Target, the hydroxyphenylacetyl-CoA thioesterase PaaI from Actinomycetota: MYETDAAIHHLGIEILSVEEGLATVAMTVTNNMVNGHSVCHGGLVFTLADTAMAYASNSFGSMALAAGASIEFLRPAYSGQRIVATAMSPHVGRRTAYWDVTVTNPEGDTVAIFRGRTKVIDG

Starting binder: GKRYLTKAELKALGKERAKARAKEKGLDYSEMEYTFTYGPKTGYASWVAWNEDDDSFMVFLRAEQ

In silico complex, binder last:
């Protein structure tokens, strides 16, 4: 999964841990990720959170894909900051699972909250 | 001015919304289990409900009204 994911390699996303239904990933915001105000593009924050959900949801041995998601941006992330996404599940059903993902900055403040739904495919 | 719901008020709202969502889906709320998750630093919460038949849904909640 990691070795074939060109997007996470391009962005420098690091997988810090994966356990059943739990994943922690990180990336450092670079000058190539920011807008004209040195703020990380929201879509890249979303990508980090989605990556956490992808690893957490696939930790059970079945292939799961994102079926829906929403994000709330609470604070900007700036160039040079390492931001961390932690995904956990309130519920993992046979076909459908739900995910809470929190993105935090180096001060421990919340940059974004992400809610996701995944579906097991080929079931 | 905006109003901030307490955790208890959010949980009550979540239950009310979950009952409504179950009805919309033709599900029996009384047969469902749930997890209520609350983020005190963010003021966001979720109510996820499911049953033995693998029916499920999520209600997303915000303390700031």
């Amino acid at each position: 999964m990691y070795e074939t994911d060109a997007a996470i390699h391009h962005l420098g996303i690091e997988i810090l841990s994966v356990e059943e239904g739990l994943a922690t990933v990180a990336m450092t915001v670079t000058n190539n990720m920011v807008n004209g105000h040195s703020v990380c593009h929201g879509g890249l924050v979303f990508t980090l959170a989605d990556t956490a959900m992808a690893y957490a949801s696939n930790s059970f041995g079945s292939m799961a894909l994102a079926a829906g998601a929403s994000i709330e941006f609470l604070r900007p992330a700036y160039s040079g900051q390492r931001i961390v996404a932690t995904a956990m599940s309130p519920h993992v059903g046979r076909r459908t699972a739900y995910w809470d993902v929190t993105v935090t900055n180096p001060e421990g403040d919340t940059v974004a909250i992400f809610r996701g739904r995944t579906k097991v495919i080929d079931g | 001015g905006k109003r901030y719901l307490t955790k208890a008020e959010l949980k009550a709202l979540g239950k009310e919304r979950a009952k409504a969502r179950a009805k919309e889906k033709g599900l029996d709320y009384s047969e469902m289990e749930y997890t209520f998750t609350y983020g005190p630093k963010t003021g966001y919460a979720s109510w996820v409900a499911w049953n033995e038949d693998d029916d499920s849904f999520m209600v997303f909640l915000r303390a700031e009204q």

The site spans target strands bearing Glu72, Tyr98, Ile113 and Arg115, and loops bearing Leu74, Pro90, His91 and Arg94. The binder meets it mainly with three strands. All structures and effects described here come from prediction and may not reflect real binding.

The first variant combines W50Y and S56G. Binder Trp50, on the second strand, rests against target His91, and Ser56, on the third, against target Tyr98. In the prediction, it seems to bind more strongly than the starting design. Tyr50 keeps the His91 contact, Gly56 forms a backbone hydrogen bond to Tyr98, and binder Asp54 gains bonds to target Thr96. Smaller side chains may let the backbones approach more closely. Both swaps are kept.

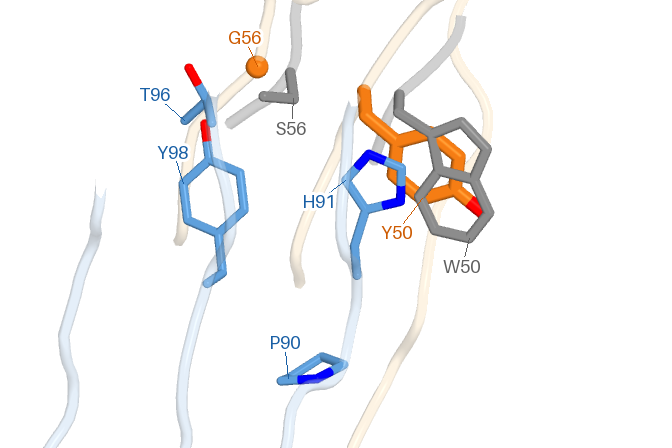
S56G and W50Y near target His91 and Tyr98, with old side chains gray, new ones orange and target residues blue. Each close-up shows one of several predicted models, with close polar atoms joined by dashes; the text counts only contacts that most of the models share.

Y50S and M58Q change the ring on target His91 and a third-strand methionine lying against target Tyr98 and Arg115. Following these swaps, the target is predicted to be bound far worse than by the best design so far. No reliable pose emerges, perhaps because both swaps trade nonpolar surface for polar groups.

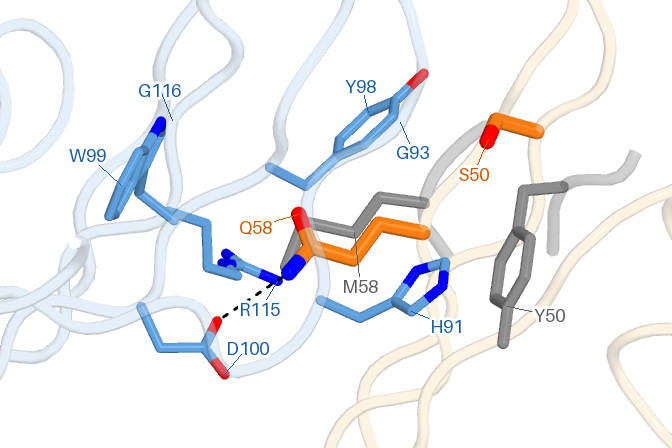
M58Q and Y50S near target His91, Tyr98 and Arg115.

Y50F comes with D54N, where the binder's aspartate hydrogen-bonds to the backbone of target Arg94, Arg95 and Thr96. Applied to the best design so far, the pair is computed to disfavor binding heavily. The binder cannot be placed with confidence. Losing the carboxylate beside an arginine-rich loop is a plausible cause, though the tyrosine hydroxyl goes too.

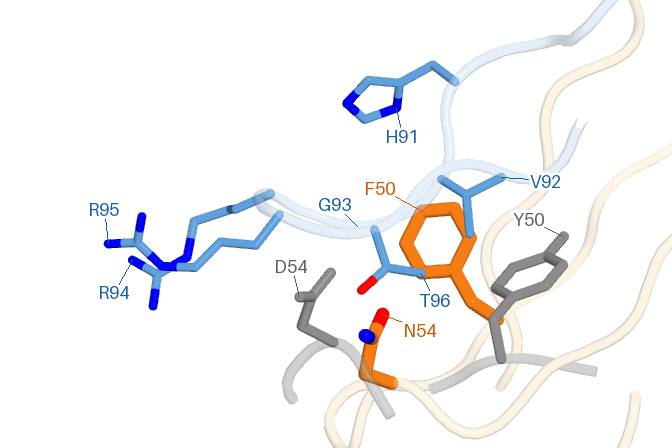
D54N and Y50F near target His91, Arg94, Arg95 and Thr96.

Y44F and Y50L alter the second-strand tyrosines, which touch target Leu74 and Ile113, and target His91, respectively. If the binder takes on both, its predicted engagement is severely impaired. Its position becomes uncertain, suggesting that hydrophobic bulk alone cannot replace at least one of these tyrosines.

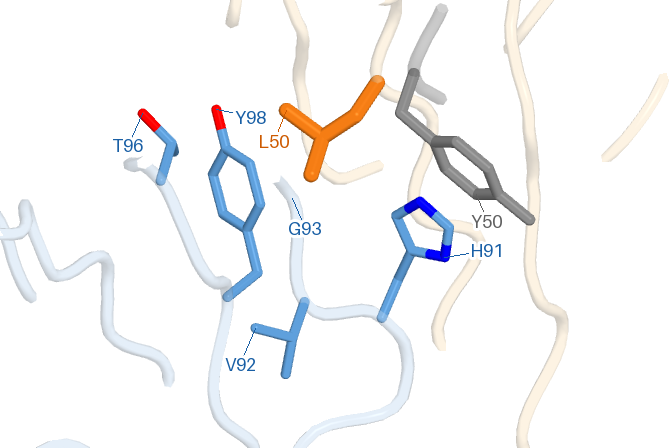
Y50L near target His91 and Tyr98.

Y44L replaces the ring on target Leu74 and Ile113, and F57Q a residue whose backbone bonds to target Tyr98. Once these swaps are made, the modelled interaction is badly undermined, with no dependable pose. Leucine may cover the patch poorly, or glutamine may unsettle the third strand.

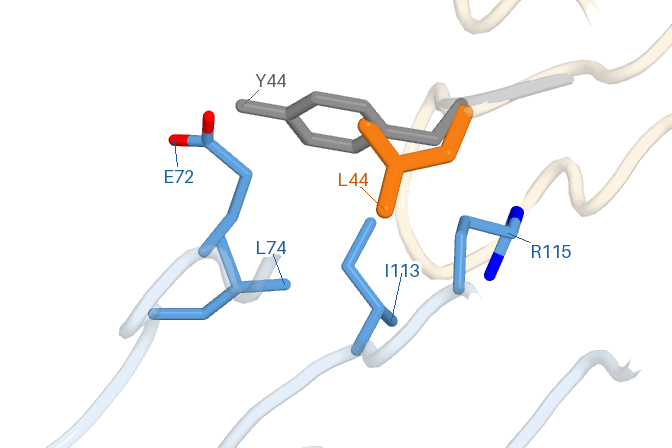
Y44L near target Leu74 and Ile113, with the variant laid onto the earlier design's pose.

S46T changes a second-strand serine that grazes target Asp100, and F60E a third-strand ring against target Ile113 and Arg115. This variant appears, by prediction, to bind more strongly than the best design so far. Both new residues lie against Arg115, and Glu60 hydrogen-bonds to target Ser70, despite sitting near the like charge of target Glu72. Threonine's preference for strands and glutamate's polarity may both help, and both are carried forward.

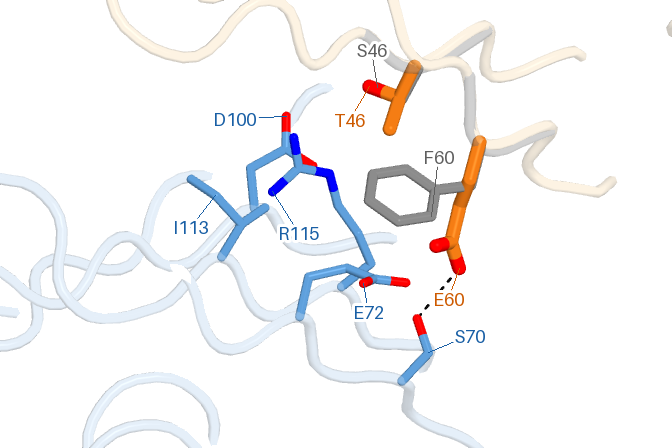
F60E and S46T near target Ser70, Glu72, Asp100 and Arg115.

K15E lies in the binder's helix, without lasting target contact, while M58L changes the methionine on target Tyr98 and Arg115. Following these swaps, binding is expected to be far worse. Leu58 keeps the same partners, and binder Thr37 and Thr46 even gain hydrogen bonds, so the contacts do not explain the drop.

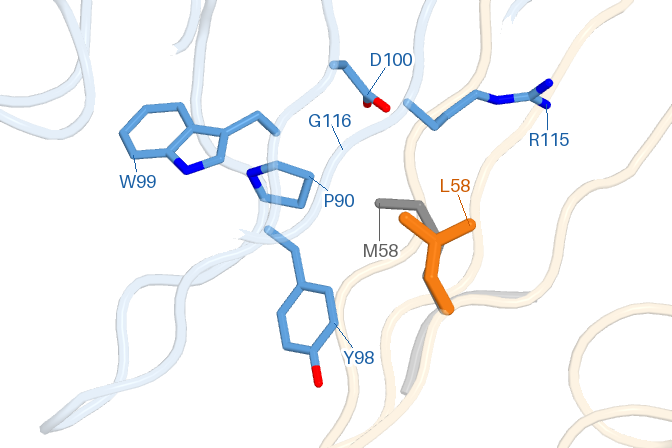
M58L near target Tyr98, Asp100 and Arg115.

K25E in the helix, W47F on the second strand and R62K on the third replace residues with no persistent target contact. Applied to the best design so far, they are predicted to favor binding. The new residues also stay clear, but binder Thr37 and Thr46 gain hydrogen bonds to target Asp100, and binder Tyr44 picks up target Ile113. The effect is presumably indirect and cannot be assigned to one swap. All three are retained.

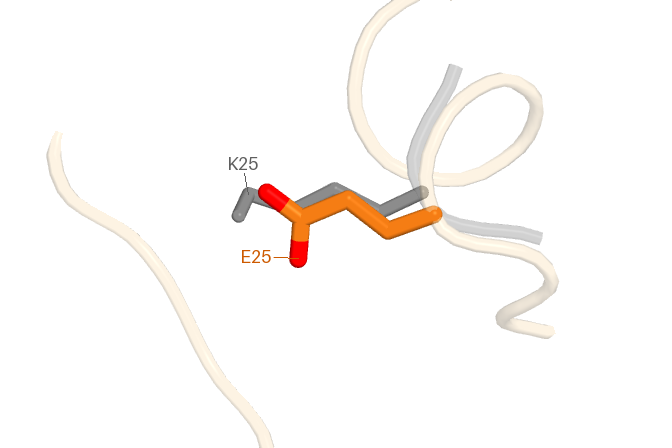
K25E, with no target residue close enough to be drawn.

G1M and R21K, both off the interface, accompany M58L at the contact with target Tyr98 and Arg115. If the binder takes these on, its computed engagement is impaired. Leucine touches the same residues, leaving the cause unclear.

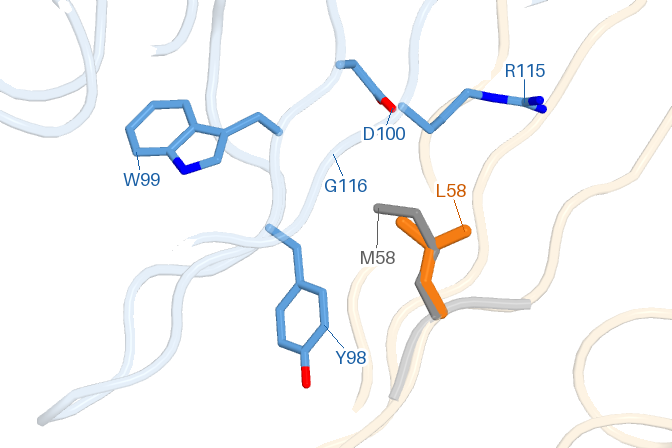
M58L near target Tyr98 and Arg115.

K15E and M58L, the helix swap and the swap facing target Tyr98 and Arg115, return in the updated design. Once they are made, the predicted interaction is weakened. Again the contacts are unchanged and offer no explanation.

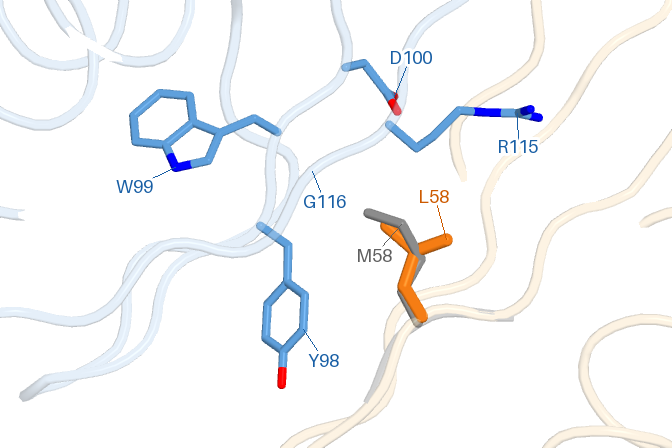
M58L beside target Tyr98, Asp100 and Arg115.

Y50W, D54N and E60K change the binder's contacts with target His91, the Arg94 loop, and Ser70 and Arg115, respectively. The variant seems, in the model, to bind far less strongly than the best design so far. It finds no convincing pose. Removing acidic groups and adding a lysine probably suits this arginine-rich surface poorly.

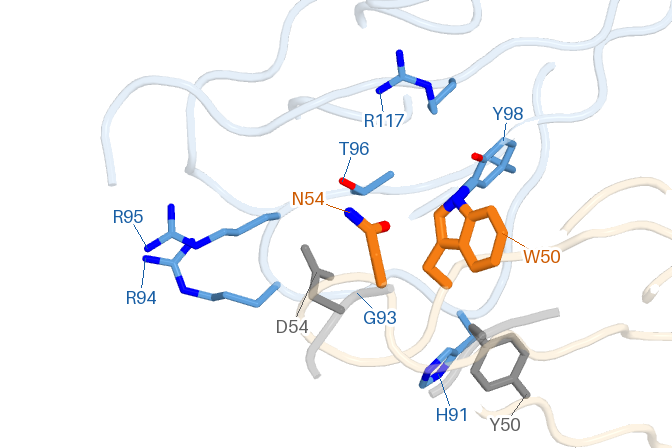
D54N and Y50W near target His91, Arg94 and Arg95.

E33K changes a first-strand residue with no stable target contact, alongside M58L against target Tyr98 and Arg115. Following these swaps, the target is predicted to be bound about as well as by the best design so far, which stays in place. Leu58 keeps methionine's partners, so leucine appears tolerable in some combinations.

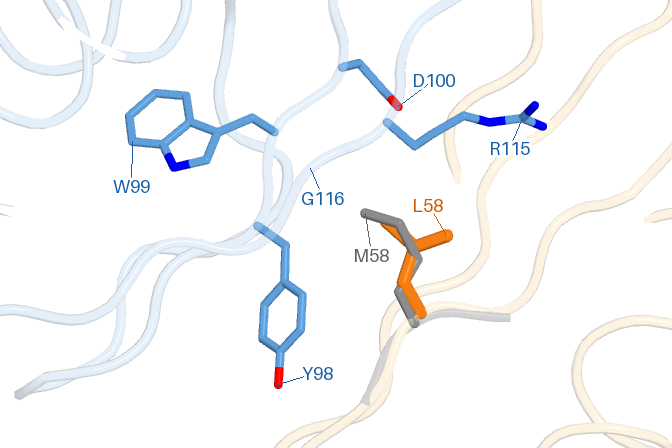
M58L near target Tyr98, Trp99 and Arg115.

V48A shortens a second-strand valine against target Pro90 and Tyr98, while Y50F and D54R alter the contacts with target His91 and the Arg94 loop. Applied together, they are expected to disfavor binding sharply. No pose is trustworthy. Arg54 would bring positive charge to the target's arginines, and alanine could leave a gap.

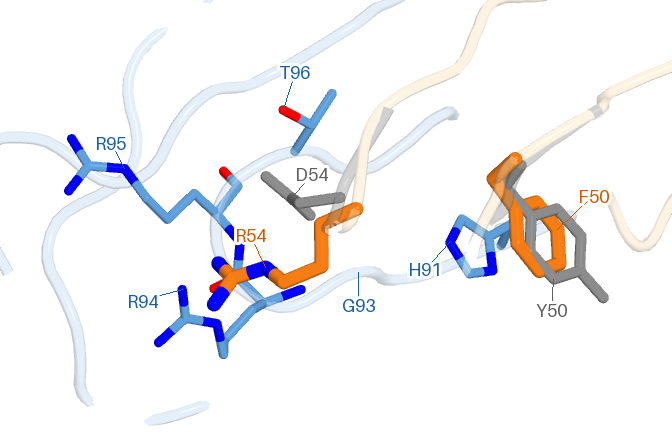
D54R and Y50F near target His91, Arg94 and Arg95, with the variant laid onto the earlier design's pose.

T46S, Y50W and E60F restore starting residues. Binder Thr46 bonds to target Asp100 and Arg115, Tyr50 touches target His91, and Glu60 bonds to target Ser70. If the binder takes on these swaps, its modelled engagement is greatly impaired. Trp50 still meets His91 and Phe60 lies on target Ile113 and Arg115, but the bonds to Ser70 and Arg115 vanish. So do those from binder Thr35 and Thr37 to target Pro90 and Asp100. The added packing apparently cannot replace this polar network.

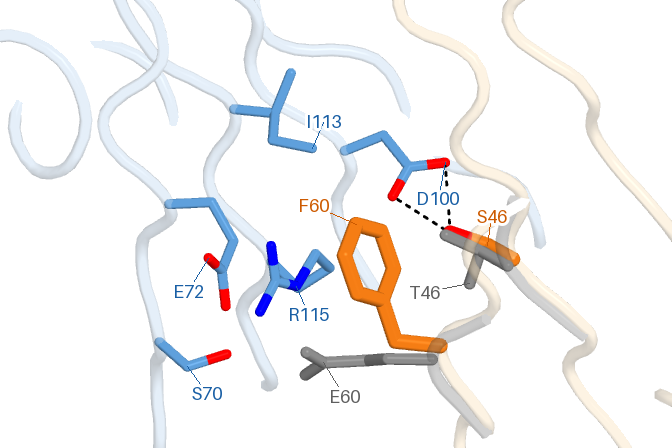
E60F and T46S near target Ser70, Asp100, Ile113 and Arg115.

D54L and E60L replace the carboxylates that bond to the target's Arg94 loop and Ser70. Once they are made, the computed interaction is severely undermined. The binder has no settled placement, probably because leucine offers neither side-chain hydrogen bonds nor negative charge.

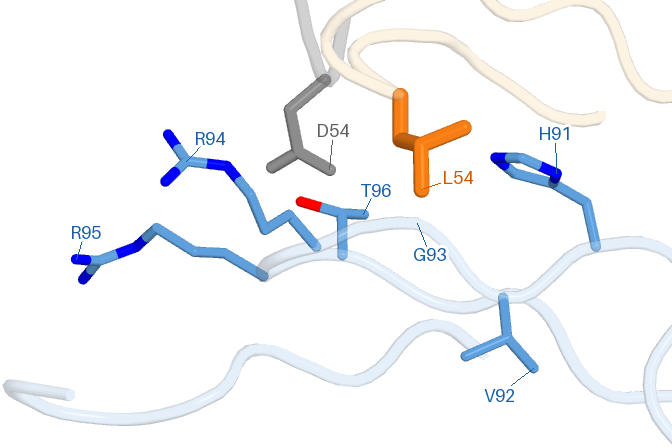
D54L near target Arg94, Arg95 and Thr96, with the variant laid onto the earlier design's pose.

T37L changes the first-strand threonine bonded to target Asp100. With it come Y44H, against target Glu72, Leu74 and Ile113, and Y50H, against target His91. The prediction suggests far weaker binding than for the best design so far, and no clear pose. Leucine cannot keep the hydrogen bond, and histidines may cover too little surface.

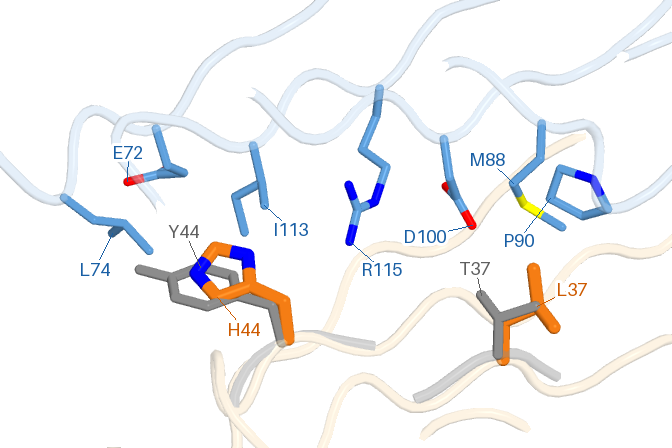
Y44H and T37L near target Leu74, Asp100 and Ile113, with the variant laid onto the earlier design's pose.

T37H and T46H replace the threonines that bond to target Asp100 and, for Thr46, Arg115. Following these swaps, the target is expected to be bound far worse. The pose is unresolved. Histidine can hydrogen-bond, but its ring may be too bulky here.

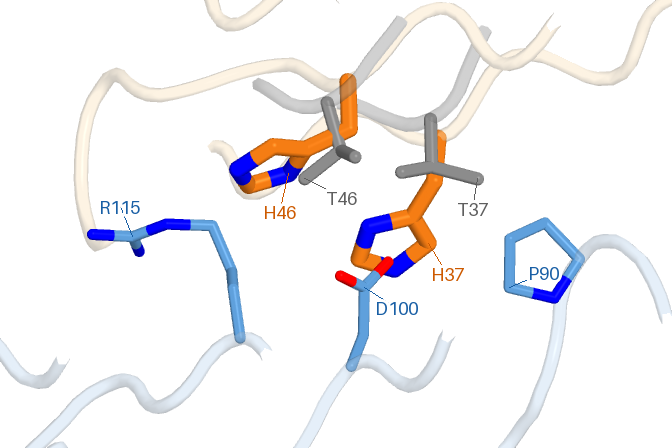
T46H and T37H near target Pro90, Asp100 and Arg115.

The best design overall carries K25E, S46T, W47F, W50Y, S56G, F60E and R62K. It has a confidently modelled interface and is predicted to bind far better than the start.

Final binder: GKRYLTKAELKALGKERAKARAKEEGLDYSEMEYTFTYGPKTGYATFVAYNEDDDGFMVELKAEQ

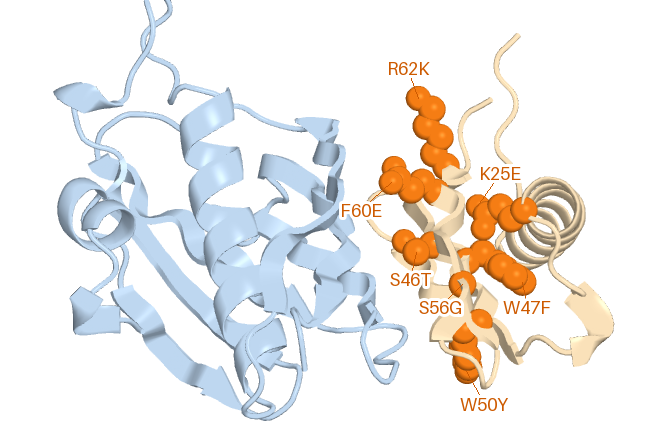
The final complex, with the target pale blue, the binder pale orange and side chains that differ from the start as orange spheres.

The predictions favor a binder whose backbone bonds to target Tyr98 through Gly56 and Phe57, with acidic residues on either side: Asp54 at the target's Arg94 loop and Glu60 by target Ser70 and Arg115. Small hydroxyl side chains, Thr37 and Thr46, suit target Asp100. Tyrosines at binder positions 44 and 50 cover the target's Leu74–Ile113 patch and His91, while binder Val48 and Met58 supply nonpolar contact around target Tyr98. Leucine at 58 brings no predicted gain. The predictions argue against neutral or positive residues at binder positions 54 and 60, bulky ones at 37 and 46, and replacing either tyrosine. Because swaps always came in groups, each preference is an inference from combinations.